User: The target is a BolA family transcriptional regulator.

Target sequence: MSKTGEKRQGDPGADPGAELRRRLEAALRPCRLEVLDEGHLHLGHAAAGRGHYRVRIVAEAFRGLPPLERHRRVYAAAGDLLPGRIHALAVEARSPEEA

Starting antibody Fv, with heavy (HC) and light (LC) chains each numbered sequentially: VH: QVQLVQSGAEVKKPGSSVKVSCKASGGGFDDYKIHWVRQAPGQGLEWMGEIFAGLDTTDYNQRFKGRVTITADESTSTAYMELSSLRSEDTAVYYCARDGDDSQLNVFGIWGQGTLVTVSS VL: DIVMTQTPLSLSVTPGQPASISCRSSQSLLDSFGFTKLHWYLQKPGQSPQLLIYEVSKRFSGVPDRFSGSGSGTDFTLKISRVEAEDVGVYYCMQSLQFPYTFGQGTKLEIK

Expert: All structures and binding effects here come from computation, not measurement.

User: Does swapping HC aspartate 102 to glycine sacrifice binding strength?

Expert: No, predicted strength improves, and this becomes the current lead. In CDR-H3, Asp102 has no stable partner, whereas glycine brushes target Arg70, Ala93, Arg94 and Glu98. Neighbouring HC Asp101 also settles against target Pro67. Shedding the side chain may let the loop sit closer while removing a negative charge near Glu98.

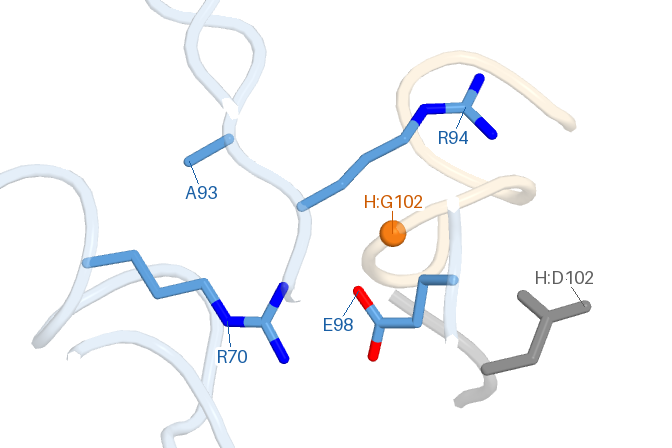
HC aspartate 102 to glycine near target Arg70, Ala93, Arg94 and Glu98, with the old residue gray, the new orange and the target blue. The close-ups each come from a single predicted structure, whose polar contacts are dashed; only those that persist from model to model count as bonds in the text.

User: Does LC glutamate 55 to tryptophan weaken binding?

Expert: Yes, predicted binding is far weaker. Glu55, in CDR-L2, forms a salt bridge with target Arg94. A bulky, neutral ring cannot replace that pairing, which may be why the variant has no reliable placement on the target.

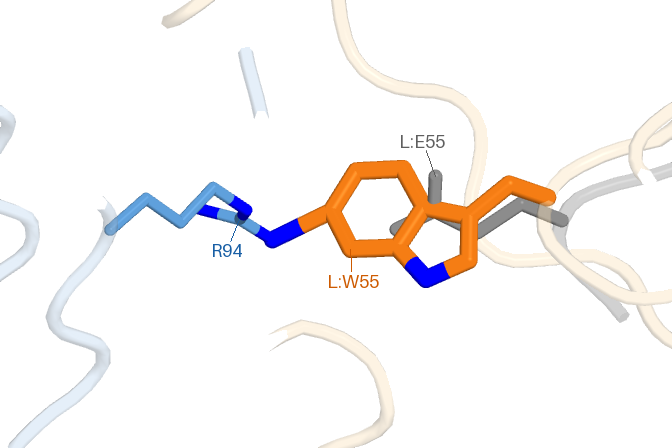
LC glutamate 55 to tryptophan beside target Arg94.

User: What happens to affinity with HC aspartate 101 to phenylalanine plus LC phenylalanine 33 to glutamate?

Expert: Predicted affinity falls sharply, and no convincing complex emerges. In the current lead, HC Asp101 rests on target Pro67, while LC Phe33, in CDR-L1, covers the target's strand residues Arg32 to Glu34 and Arg56 to Val58. Glutamate could be repelled by target Glu34, but either swap might be responsible.

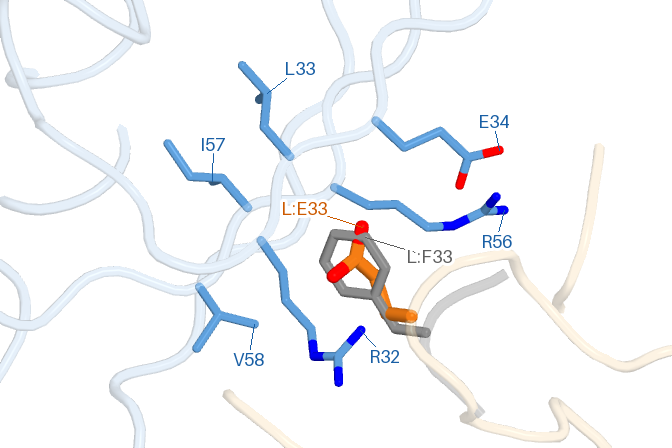
LC phenylalanine 33 to glutamate among target Arg32, Glu34, Arg56 and Val58.

User: Does HC leucine 55 to threonine, with HC glycine 102 to tryptophan, sacrifice strength?

Expert: Yes, modelled strength drops. Leu55, in CDR-H2, lies against the target's helical Leu68, His71 and Tyr75; the smaller, polar threonine only grazes the first two. HC Trp102 reaches target Leu65, Pro66 and Pro67, but HC Asp101 loses its hold on Pro67. Both swaps may contribute.

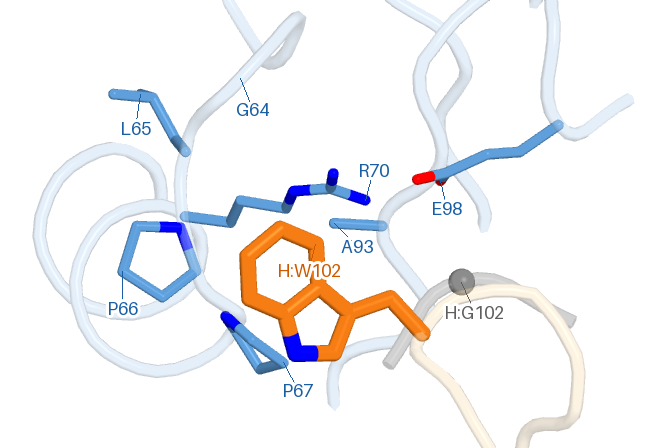
HC glycine 102 to tryptophan near target Leu65, Pro66 and Pro67.

User: Does LC phenylalanine 33 to arginine weaken binding?

Expert: Yes, greatly in the prediction, which leaves the binding orientation uncertain. The swap puts a positive charge where the ring lay against target Arg32 and Arg56. Repulsion and lost hydrophobic packing are both plausible causes.

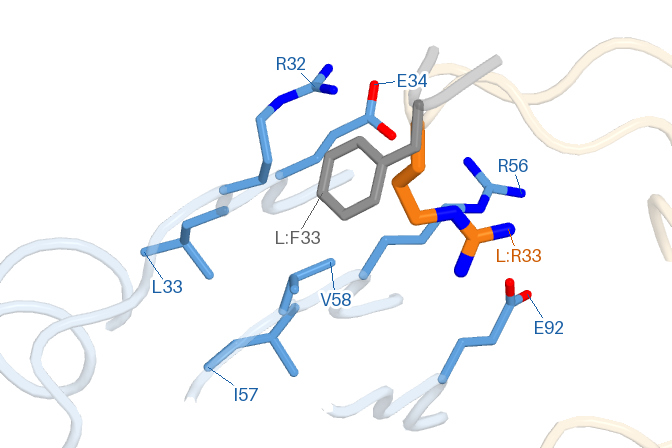
LC phenylalanine 33 to arginine, overlaid on the current lead's pose by target Arg32, Glu34 and Arg56.

User: What happens to affinity when HC glycine 102 to tyrosine is introduced?

Expert: Computed affinity falls. Like tryptophan, tyrosine leans on target Leu65, Pro66 and Pro67, and again HC Asp101 loses contact with Pro67. This round isolates the swap, suggesting that a large ring here gains its contacts at the expense of the loop's fit.

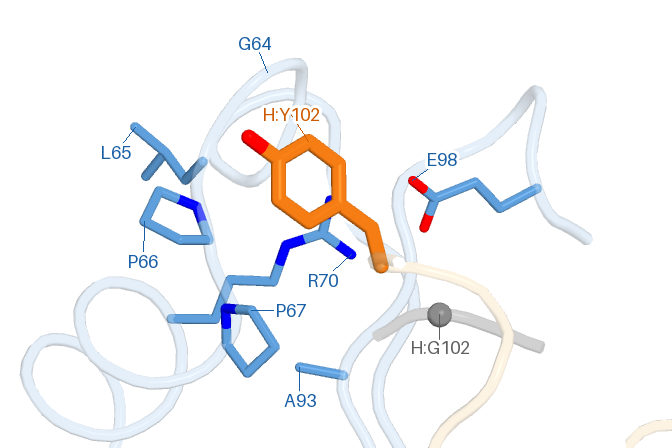
HC glycine 102 to tyrosine near target Leu65, Pro66 and Pro67.

User: Does LC phenylalanine 33 to tryptophan sacrifice strength?

Expert: Yes, a large loss is predicted, with no dependable bound structure. Tryptophan keeps the aromatic character, so size is the likely problem: the space between target Arg32, Glu34, Arg56 and Val58 may not accept a double ring.

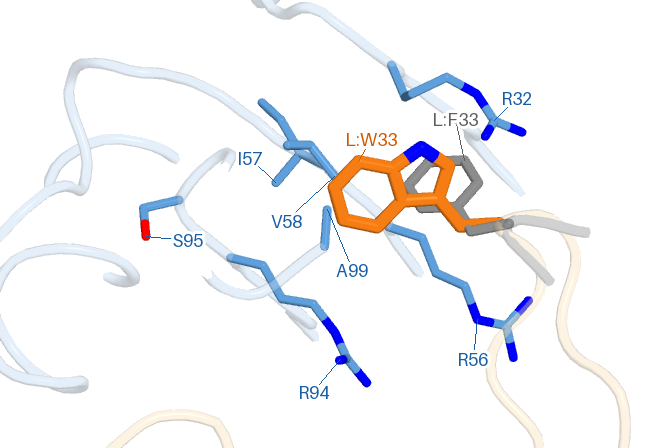
LC phenylalanine 33 to tryptophan, overlaid on the current lead's pose by target Arg32, Arg56, Val58 and Arg94.

User: Do LC serine 32 to arginine and LC phenylalanine 33 to aspartate together weaken binding?

Expert: Yes, binding is expected to be much weaker, and the antibody cannot be placed with confidence. LC Ser32 hydrogen-bonds to target Glu34 and, through its backbone, to target Arg32. Arginine might crowd that spot, while aspartate replaces a well-packed ring with a short, charged group. Their effects cannot be separated.

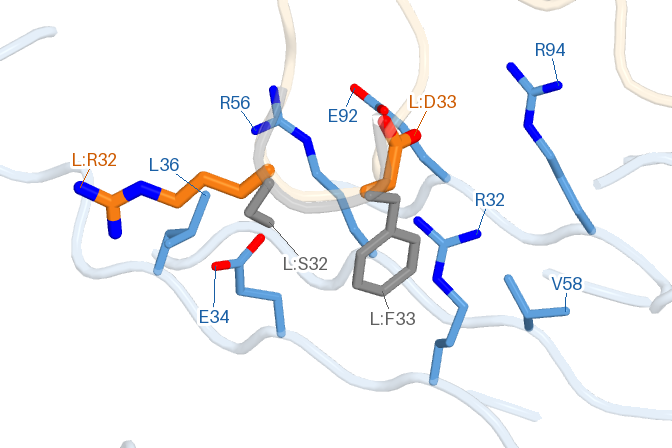
LC serine 32 to arginine and phenylalanine 33 to aspartate near target Arg32, Glu34 and Arg56.

User: What happens to affinity with HC glycine 54 to isoleucine and HC glycine 102 to aspartate?

Expert: Predicted affinity falls steeply, with no trustworthy arrangement of the complex. Restoring Asp102 reverses the first round's gain. HC Gly54, in CDR-H2, skims target Leu68 and Arg72, where a branched side chain may lack room, though that swap is not tested alone.

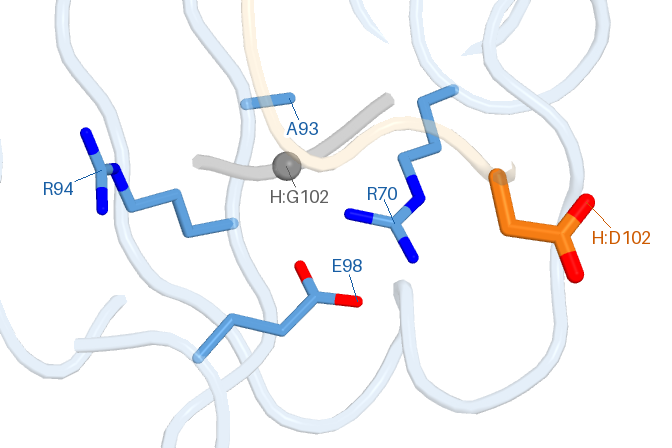
HC glycine 102 to aspartate, overlaid on the current lead's pose by target Arg70, Ala93, Arg94 and Glu98.

User: Does HC aspartate 31 to glycine sacrifice strength?

Expert: Yes, much of the predicted strength goes, along with any clear binding mode. Asp31, in CDR-H1, sits against target Leu68, and their backbones share a hydrogen bond. Glycine could still make that bond, but it removes side-chain packing and may leave the loop too flexible.

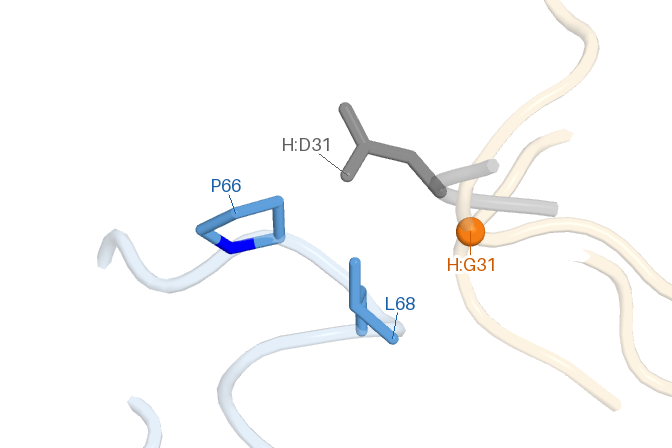
HC aspartate 31 to glycine beside target Pro66 and Leu68.

User: Does HC aspartate 30 to serine, combined with LC serine 32 to glycine, weaken binding?

Expert: No, it strengthens predicted binding, and both swaps join the current lead. HC position 30 only grazes target Leu68, before and after. LC Gly32 trades serine's hydrogen bonds to target Arg32 and Glu34 for a backbone bond to Glu34. Glycine may help CDR-L1 fit the strand, but the contacts do not settle which swap matters.

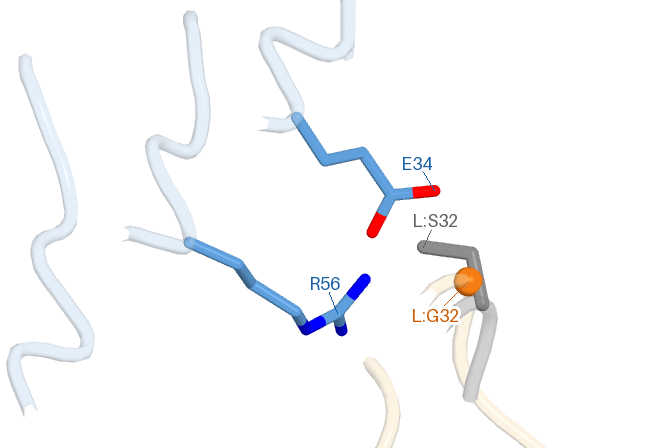
LC serine 32 to glycine beside target Glu34 and Arg56.

User: What happens to affinity when LC phenylalanine 33 to isoleucine is introduced?

Expert: Predicted affinity rises, making this the current lead. Isoleucine keeps the backbone hydrogen bond to target Arg32 and still nestles against Arg32, Leu33, Glu34 and Arg56. It gives up target Ile57 and Val58, but LC Phe35 now reaches Val58. A compact hydrophobic side chain seems to suit these strands, even though LC Asp31 ends up near the similarly charged target Glu34.

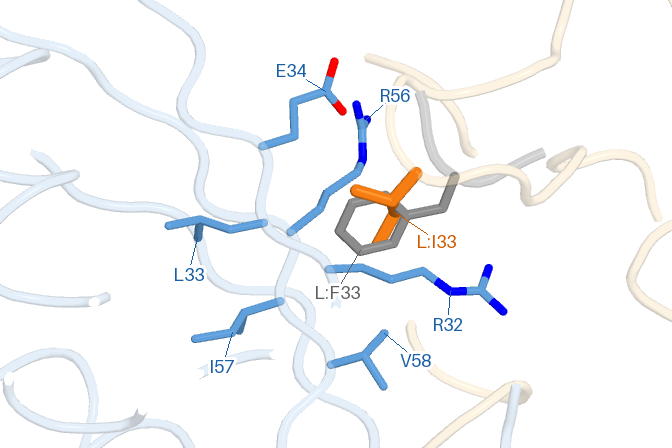
LC phenylalanine 33 to isoleucine among target Arg32, Leu33, Glu34, Arg56 and Val58.

User: Does HC glycine 109 to proline sacrifice strength?

Expert: No, computed strength is roughly preserved, and the current lead stays. Neither residue at this CDR-H3 position steadily engages the target. HC Gln62, in the framework, gains contact with target Leu43, without evident benefit.

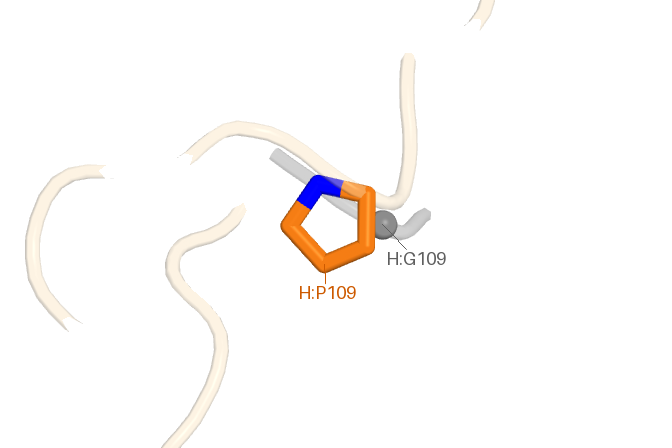
HC glycine 109 to proline, with no target residue close enough to show.

User: Does HC leucine 105 to proline weaken binding?

Expert: No, predicted binding looks unaffected, and the swap is not kept. Proline retains leucine's contact with target Glu92 and adds Arg94, while HC Ser103, also in CDR-H3, meets target Glu98. However, LC Phe35 loses target Val58, so gains and losses may cancel.

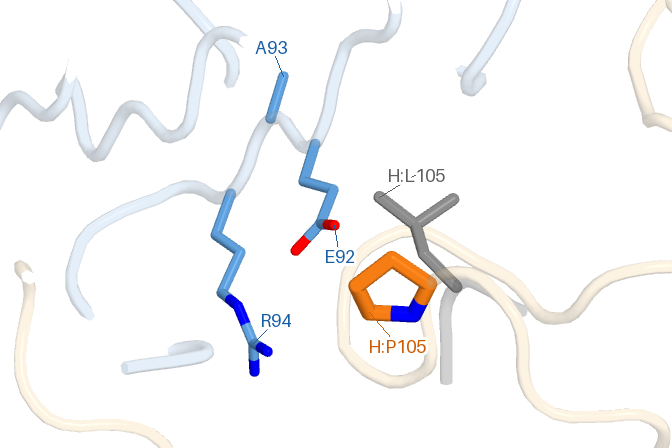
HC leucine 105 to proline beside target Glu92, Ala93 and Arg94.

User: What happens to affinity with HC leucine 55 to isoleucine?

Expert: Modelled affinity holds steady, and the current lead keeps leucine. Isoleucine loses target Leu68 but remains against His71 and Tyr75, which appears sufficient for a similarly sized hydrophobic residue.

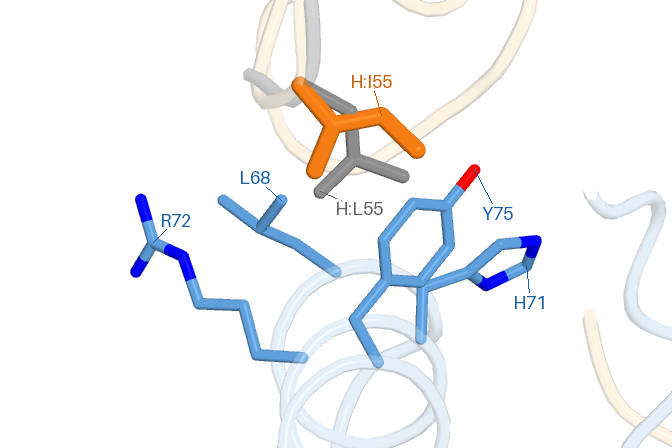
HC leucine 55 to isoleucine near target Leu68, His71, Arg72 and Tyr75.

User: Does HC aspartate 31 to valine, with LC phenylalanine 35 to aspartate, sacrifice strength?

Expert: Yes, the predicted loss is large. LC Phe35 lies against target Val58, Arg94 and Ala99, whereas aspartate finds no lasting partner. HC Val31 leaves target Leu68, instead making a backbone hydrogen bond to Arg22 and touching Arg23, and HC Leu55 loses target Tyr75. This suggests the antibody shifts on the target, though neither swap can be blamed alone.

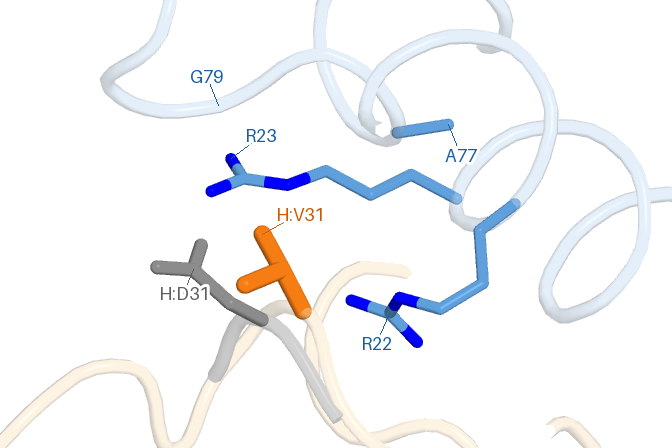
HC aspartate 31 to valine, with the earlier binder overlaid on the new pose near target Arg22 and Arg23.

User: Which design ranks best overall?

Expert: The one carrying HC Ser30 and Gly102 with LC Gly32 and Ile33. It is predicted to bind far better than the start, with a confidently modelled interface.

Its sequence: VH: QVQLVQSGAEVKKPGSSVKVSCKASGGGFSDYKIHWVRQAPGQGLEWMGEIFAGLDTTDYNQRFKGRVTITADESTSTAYMELSSLRSEDTAVYYCARDGDGSQLNVFGIWGQGTLVTVSS VL: DIVMTQTPLSLSVTPGQPASISCRSSQSLLDGIGFTKLHWYLQKPGQSPQLLIYEVSKRFSGVPDRFSGSGSGTDFTLKISRVEAEDVGVYYCMQSLQFPYTFGQGTKLEIK

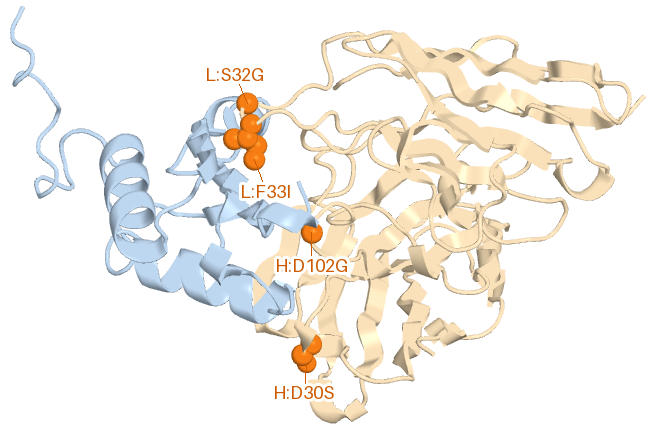
The final complex, with the target pale blue, the binder pale orange and side chains that differ from the start as orange spheres.

User: What does this target want from a binder?

Expert: Along the target's strands, the predictions favor a medium-sized hydrophobic residue at LC 33: isoleucine over phenylalanine, and neither tryptophan nor a charge. They favor keeping LC Glu55 paired with target Arg94. The best design also retains LC Phe35 against target Val58, and salt bridges from LC Asp31 to target Arg56 and LC Lys37 to target Glu92.

On the target's helical patch, from Pro67 to Tyr75, they favor HC Asp31 against Leu68 and leucine or isoleucine at HC 55, with HC Tyr32, Phe52 and Asp101 supplying further packing. At HC 102, glycine is preferred to aspartate or a large ring. Glycine is best avoided at HC 31, however, and the support for LC Gly32 and HC Ser30 applies only to the pair.